The target is the LtfC/p132/Gp6 beta-sandwich domain-containing protein from Nocardia.

Target sequence: MAIGRAPIREKLILTLEADFVHTIRLPTNRTFPSGTTIVLRFYPPGKTNTTQSIGQFSATVYPDRAEWKVESTQIDAIPDRAHYRIYVAYPEVPPLDHCWFVGDVSRQQ

Starting minibinder: MTMEEFVAELENFDDPEIKALVPEAKRYLRKYRKSRGSSKMLDYFFNFLGFLMVLDEKRAEAAAQ

This is the structural model for those sequences.
Amino acid sequence: MAIGRAPIREKLILTLEADFVHTIRLPTNRTFPSGTTIVLRFYPPGKTNTTQSIGQFSATVYPDRAEWKVESTQIDAIPDRAHYRIYVAYPEVPPLDHCWFVGDVSRQQ
Amino acid sequence: MTMEEFVAELENFDDPEIKALVPEAKRYLRKYRKSRGSSKMLDYFFNFLGFLMVLDEKRAEAAAQ
Repeated sequence: MAIGRAPIREKLILTLEADFVHTIRLPTNRTFPSGTTIVLRFYPPGKTNTTQSIGQFSATVYPDRAEWKVESTQIDAIPDRAHYRIYVAYPEVPPLDHCWFVGDVSRQQ
Repeated sequence: MTMEEFVAELENFDDPEIKALVPEAKRYLRKYRKSRGSSKMLDYFFNFLGFLMVLDEKRAEAAAQ
């Protein structure tokens, strides 16, 4: 798997007192390689450096999908305009992390 | 990169398997546009990860040739 594609930039909408429940589905006849990890990381507002996250949530990865189920009590701590990234790591040697999504949190509340 | 730019990249990639995925990606792009500004947008947004995985795999194969 090659590295070097610019990540997709989009706002991540978080709603106060709402659980963060989302599913990533693969196109037909595709599976995640065993050992794949998918992590959503949040960083302080106004900073783009990645040296200190303020929250990190791993998806549960199945062969055909990945799911987040993060209770509101955990996700509510993430402030408006926090920076986020979604990293995908495949079980290669050496392991490779791919940053697929980046952007800012937009609180609806 | 935007979702629109990503779908254009899929459309322009010269690989039959990638080209076969373009109609599905375009359907998700349309739903994503109509849902922009709502929590439903995130469902369509996350489904693009699957397309990213396939595209990166094919680009890695091409680079290895």

Nothing here is measured: the structures are computed, and each effect on binding is a judgement drawn from how a structure prediction model rates the interface.

The first variant puts L52V into the starting design, our initial template, and predicted binding is about the same. In the binder's third helix, L52 lies against target R5, I8, W100 and F101, while the shorter valine keeps only W100. The extra reach of leucine seems dispensable here, but trimming it gains nothing, so the template keeps L52.

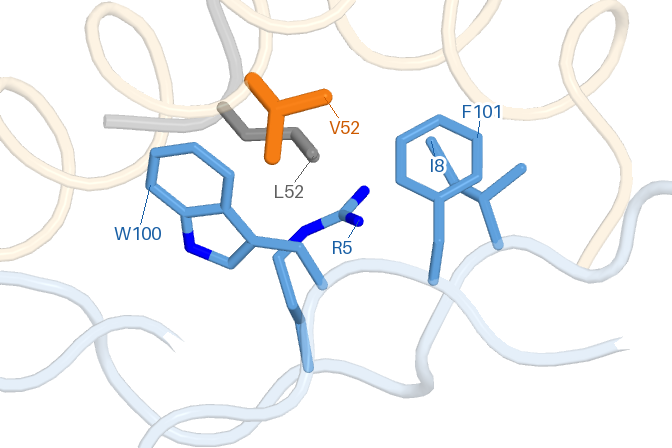
L52V beside target R5, I8, W100 and F101, with the old side chain gray, the new one orange and target residues blue. Only one of the repeated predictions is pictured each time, with dashes for its possible hydrogen bonds; the description keeps to bonds found in a majority of the models.

With E9D, F45L and L49E together, predicted binding is weaker. In the template, E9 in helix 1 only grazes target R5, while in helix 3, F45 rests on target E10 and F101 and L49 sits among target I24, V88, W100 and F101. The variant cannot be placed reliably on the target. Burying a carboxylate at binder position 49 is a plausible cause, though the substitutions are not separated.

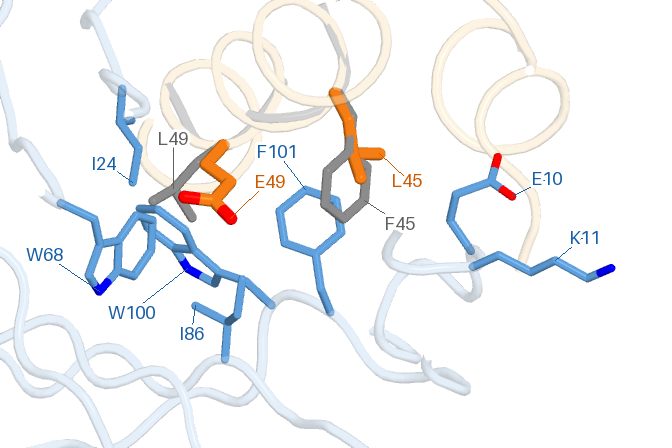
L49E and F45L with target E10, I24, W68, I86, W100 and F101.

The combination of F46K, F48N and R59M, all in helix 3, is predicted to be harmful. Binder F46 normally nestles among target F20, H22, I24, W68 and I86, F48 brushes target F101, and R59 sits near the like-charged target R5. There is no trustworthy pose for the variant. I suspect the lysine in a largely nonpolar pocket, but cannot single it out.

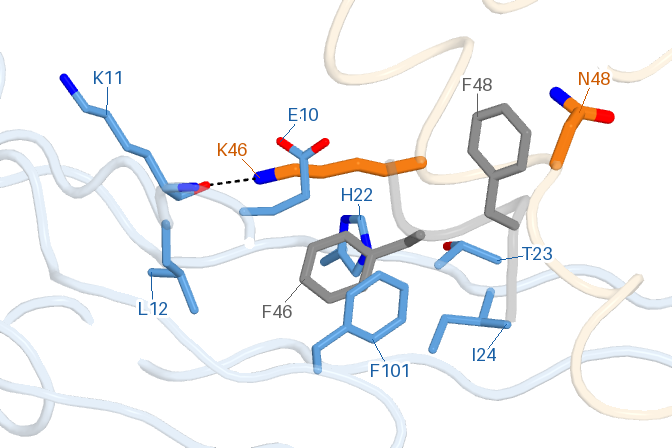
F46K and F48N with target L12, H22, I24 and F101.

M3W, in helix 1, is predicted to bind more weakly. The methionine lies against target I8, and with tryptophan the complex has no dependable arrangement. A bulky, rigid ring may not fit where a flexible chain does.

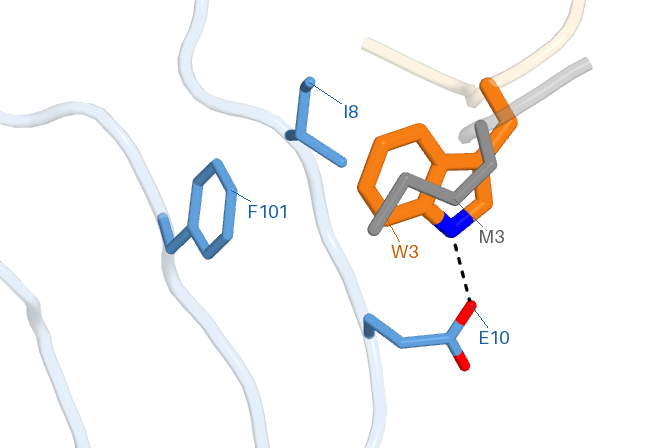
M3W with target I8, E10 and F101.

M41R is predicted to be harmless, though no improvement, and is not kept. In helix 3, M41 touches target E10 and I13, whereas arginine only skims I13. No salt bridge to target E10 appears, so a nearby opposite charge does not guarantee a pairing.

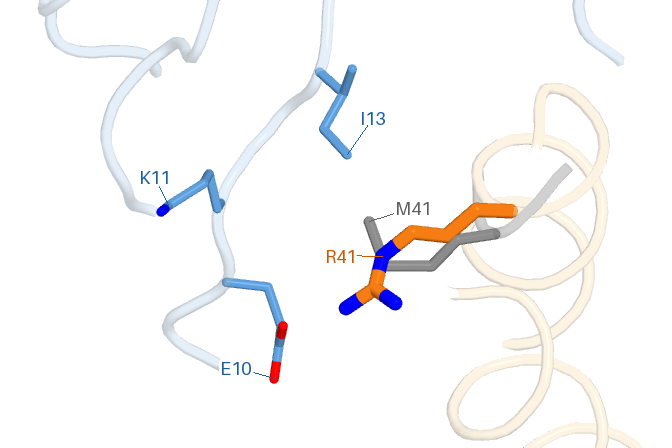
M41R with target E10, K11 and I13.

D56N leaves predicted binding essentially unchanged, and the template stays. The helix 3 aspartate forms a salt bridge with target R5 and leans on target W100, while neutral asparagine hardly engages either. That salt bridge appears to contribute little.

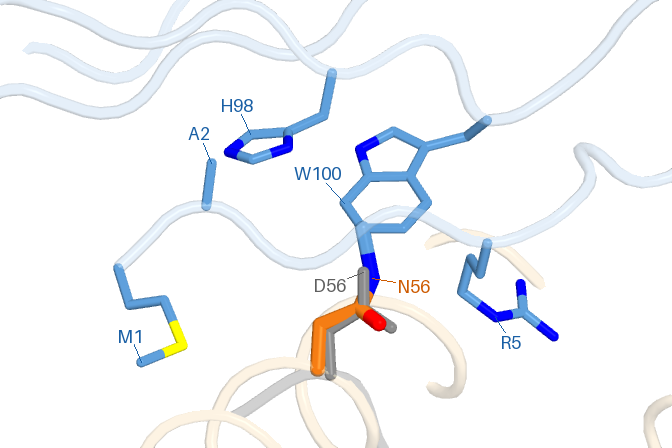
D56N with target R5, H98 and W100.

With N47Q, the modelled interface improves, and this variant becomes the template. N47 in helix 3 hydrogen bonds to the backbone of target R25, while the longer glutamine makes only glancing contact with target T23 and R25. Elsewhere, binder F6 gains target W100, but binder M1 loses its backbone hydrogen bond to target P7, L52 loses target I8, and M53 loses target L26. These contacts do not explain the gain.

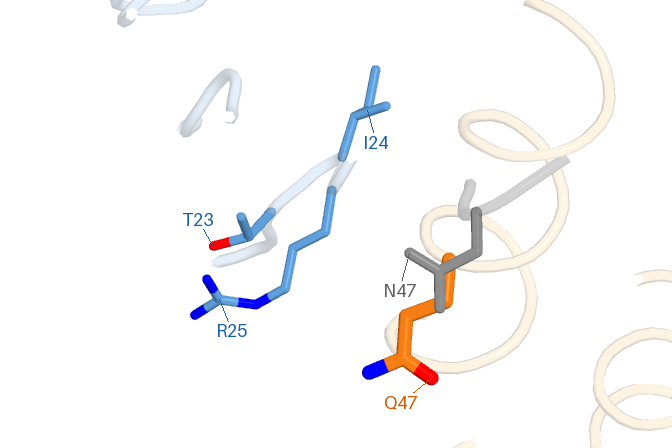
N47Q with target T23, I24 and R25.

L49I is predicted to bind more tightly and is carried forward alongside N47Q. Isoleucine keeps leucine's contacts with target I24, W100 and F101 and adds target I38 and W68. The two side chains are the same size, so the different branching probably suits this hydrophobic hollow better. Among other shifts, binder M1 recovers its bond to target P7 and F45 reaches target L12, while F6 leaves target W100.

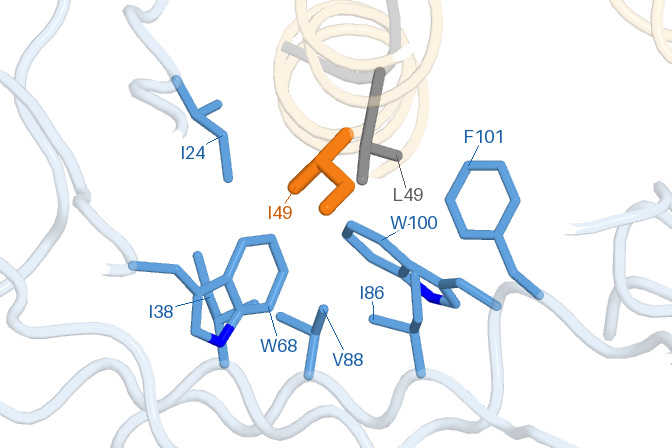
L49I with target I24, I38, W68, W100 and F101.

L42N makes predicted binding weaker. Early in helix 3, L42 covers target L12, F20 and H22. Asparagine gives up F20 but hydrogen bonds to target H22 and the backbone of target I13. A polar group must shed water to form such bonds, and here they may not repay that cost and the lost hydrophobic packing.

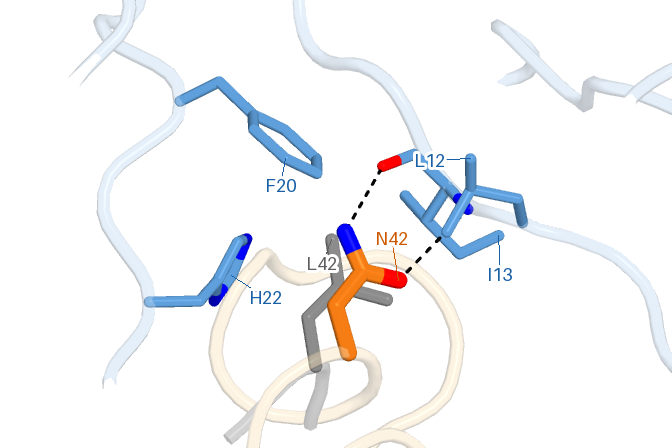
L42N with target L12, I13, F20 and H22.

Under K58D, the modelled interface deteriorates. Late in helix 3, the substitution turns a like-charge encounter with target R30 into a salt bridge, and binder M53 and D56 gain packing. Farther away, however, binder M3 loses target I8, and both L42 and F45 lose target L12. The local gain may come at the expense of how the rest of the binder sits.

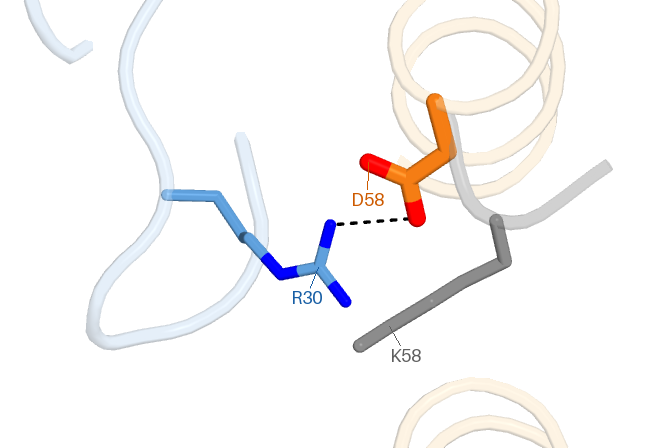
K58D with target R30.

L52R is predicted to be harmful. Arginine retains leucine's contacts with target R5 and W100 and adds a hydrogen bond to the W100 backbone, but it loses target F101 and brings a positive charge next to R5. Binder D56 also slips off target W100. Either repulsion or lost packing could be responsible in this template.

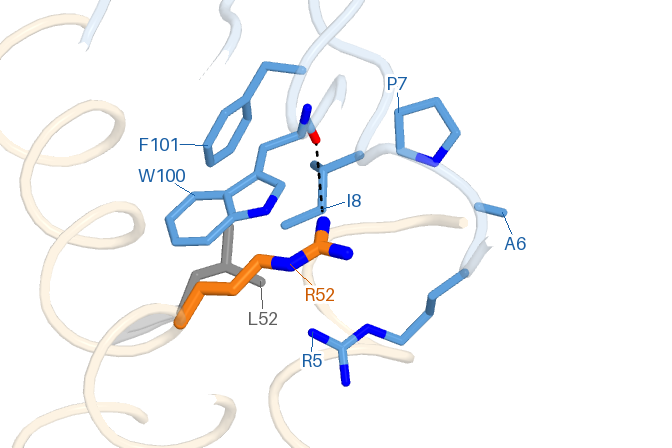
L52R with target R5, I8, W100 and F101.

At the same position, L52M gives weaker predicted binding. Methionine keeps target R5, W100 and F101 and also reaches target I8, so the local contacts offer no explanation. The one loss is remote, between binder F45 and target L12.

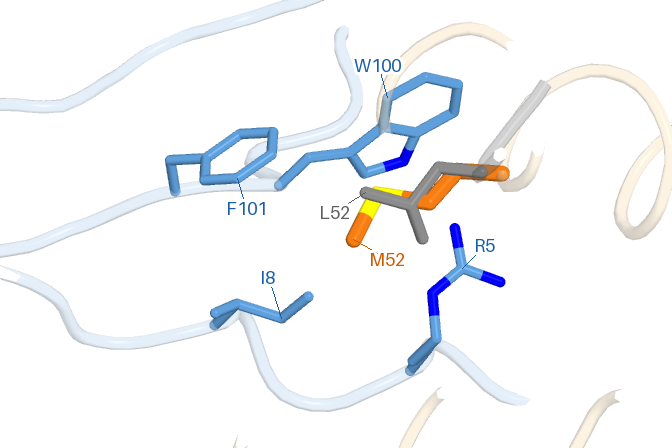
L52M with target R5, I8, W100 and F101.

The S39M variant is predicted to bind more weakly. In the loop before helix 3, serine scarcely meets target H22, whereas methionine lies against target F20 and H22. The added contact does not account for the result; perhaps the loop is less comfortable with a long hydrophobic side chain.

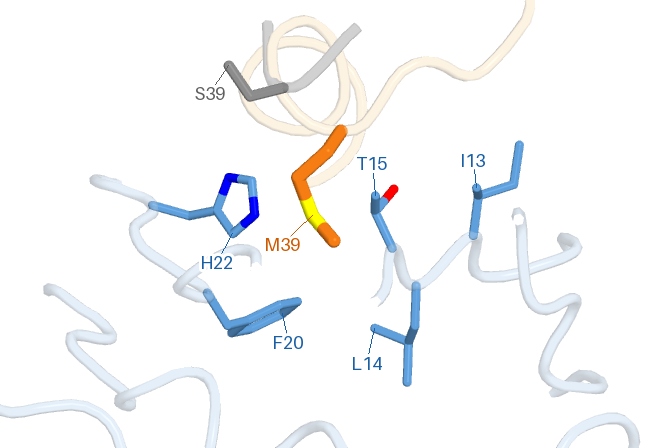
S39M with target I13, F20 and H22.

With R33V in helix 2, the modelled interface deteriorates. The arginine forms a salt bridge with target E10, and valine finds no lasting partner. Binder R36 takes over the pairing, but amid the rearrangement M3 loses target E10, M41 loses target I13, and F45 loses target L12. The replacement bridge seems not to hold the binder in the same way.

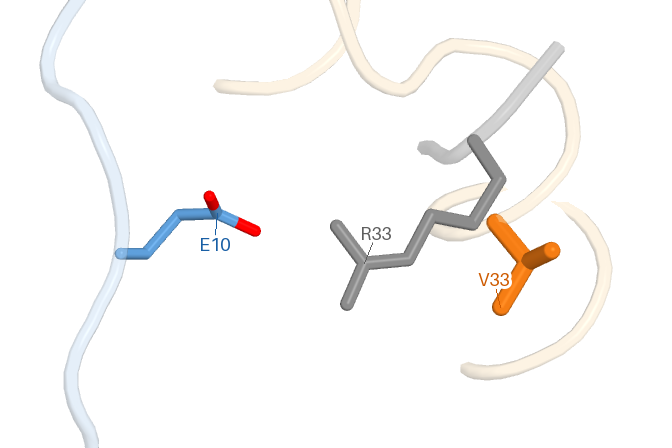
R33V with target E10.

Combining L42N, G50A and L52R gives weaker predicted binding. Binder N42 again trades target F20 for hydrogen bonds, and R52 again sits by the positive target R5. In the middle of helix 3, G50 only skirts target I24 through P27, while alanine settles against target L26. Binder F51 loses target P27. L42N and L52R are each predicted to be harmful alone, so this says little about the alanine.

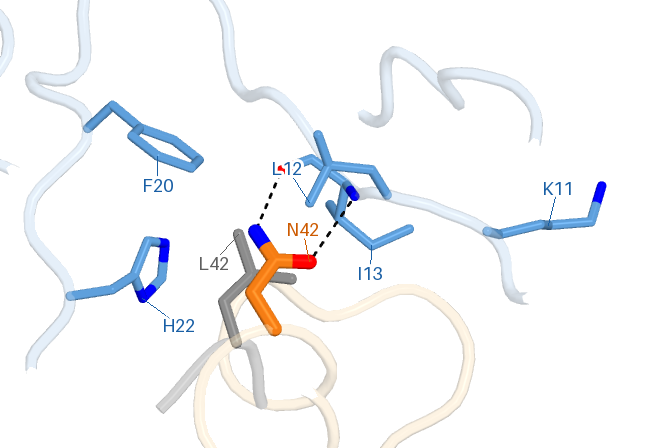
L42N with target K11, L12, I13, F20 and H22.

Combining M3L, G50A and L52R gives stronger predicted binding, and all three substitutions join the template. Binder L3 touches target I8 and E10 as methionine does, A50 puts its methyl group on target L26, and R52 lies along target R5 and W100 despite the like charge. Meanwhile, binder F51, M53 and D56 lose target P27, L26 and W100, respectively.

Alanine favors a helix more than glycine does and may fill a small gap, but neither G50A nor M3L is tested alone, so the credit belongs to the set. A substitution predicted to be harmful by itself, as L52R is, can evidently be part of a helpful combination.

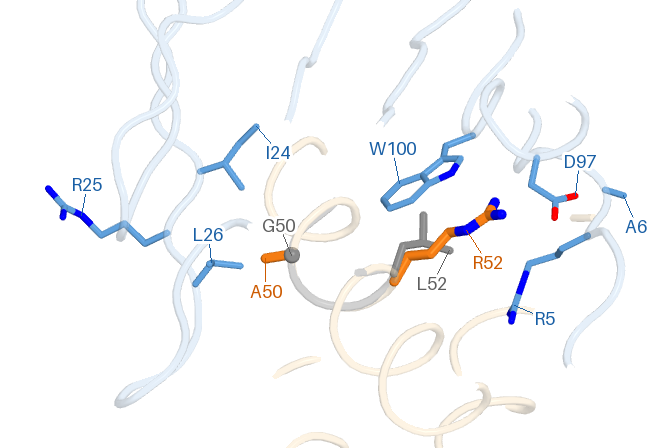
L52R and G50A with target R5, I24, R25, L26 and W100.

When L42N goes into this template, predicted binding is far weaker. Asparagine once more bonds to target H22 and the I13 backbone while abandoning target F20, and binder E4 now comes near the like-charged target E10. Every variant carrying N42 fares worse than its template, which suggests that this patch prefers nonpolar cover to extra hydrogen bonds.

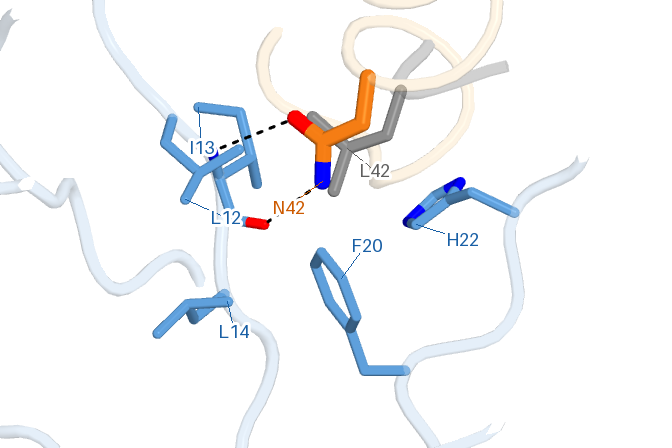
L42N with target L12, I13, L14, F20 and H22.

S39P is predicted to be harmless but brings no gain, so serine stays. Both residues make only faint contact with target H22. Set beside S39M, this suggests that the binder's loop accepts compact residues more readily than a long one.

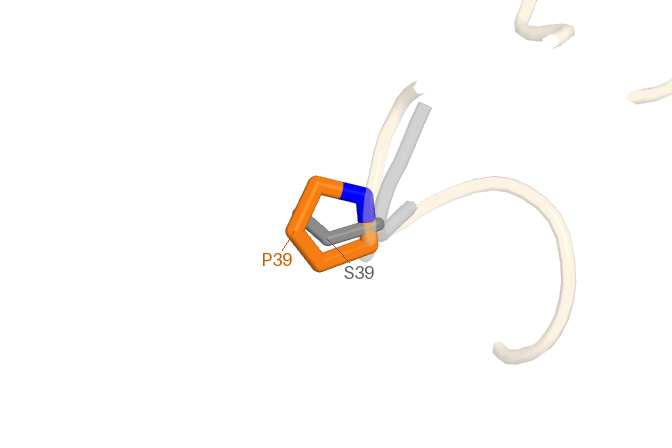
S39P, with no target residue near enough to be drawn.

The F46L variant is predicted to bind more weakly. The phenylalanine ring in helix 3 spans target L12, F20, H22, I24, W68 and I86, and leucine holds only F20, H22 and W68. Binder I49 picks up target W68 and I86, while L42 loses target L12. Leucine is hydrophobic but probably too small to fill this pocket.

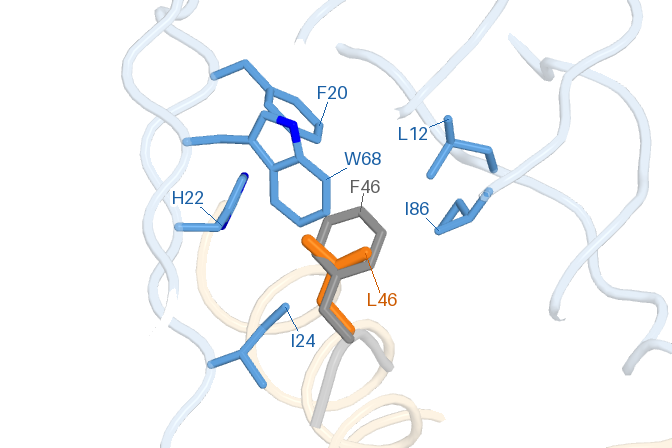
F46L with target L12, F20, H22, I24, W68 and I86.

The best design overall carries M3L, N47Q, L49I, G50A and L52R. Its interface is modelled with confidence, and it is predicted to bind far more tightly than the starting design.

Final sequence: MTLEEFVAELENFDDPEIKALVPEAKRYLRKYRKSRGSSKMLDYFFQFIAFRMVLDEKRAEAAAQ

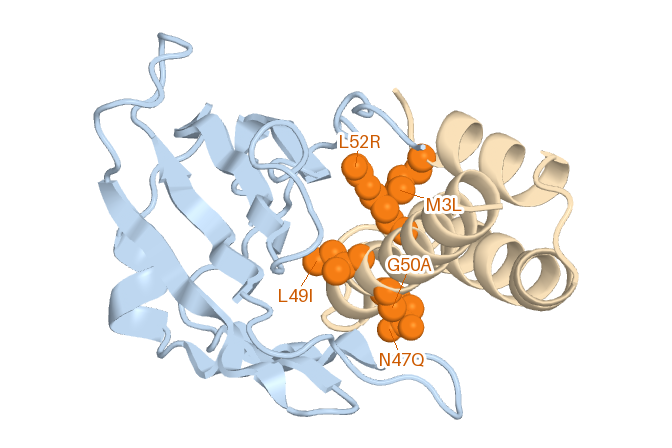
The whole final complex, with the target pale blue, the binder pale orange and side chains that differ from the start as orange spheres.

The predictions favor a binder that lays the hydrophobic face of helix 3 across the target's strands. They prefer leucine to asparagine at binder position 42, over target L12, F20 and H22, and a large aromatic side chain at 46, reaching target I24, W68 and I86. At 49 they favor isoleucine, against target I24, I38, W100 and F101. Binder F45 and M53 extend this face, though neither is tested alone. Glutamine is preferred at 47, and in the final model it hydrogen bonds to the backbone of target R25.

Around that core, binder M1 pairs backbone to backbone with target P7 and R9, and the predictions favor keeping binder R33 opposite target E10. Binder L3, A50 and R52 are supported only as a group. Positions 41 and 56 tolerate the substitutions tried, and 39 accepts serine or proline.

The predictions argue against polar or charged residues at binder positions 42, 46 and 49, most directly at 42. They also disfavor shrinking F46, placing tryptophan at 3, and placing methionine at 39 or 52. Avoid choosing a substitution just because it adds a hydrogen bond or salt bridge: L42N and K58D both do, and both weaken predicted binding.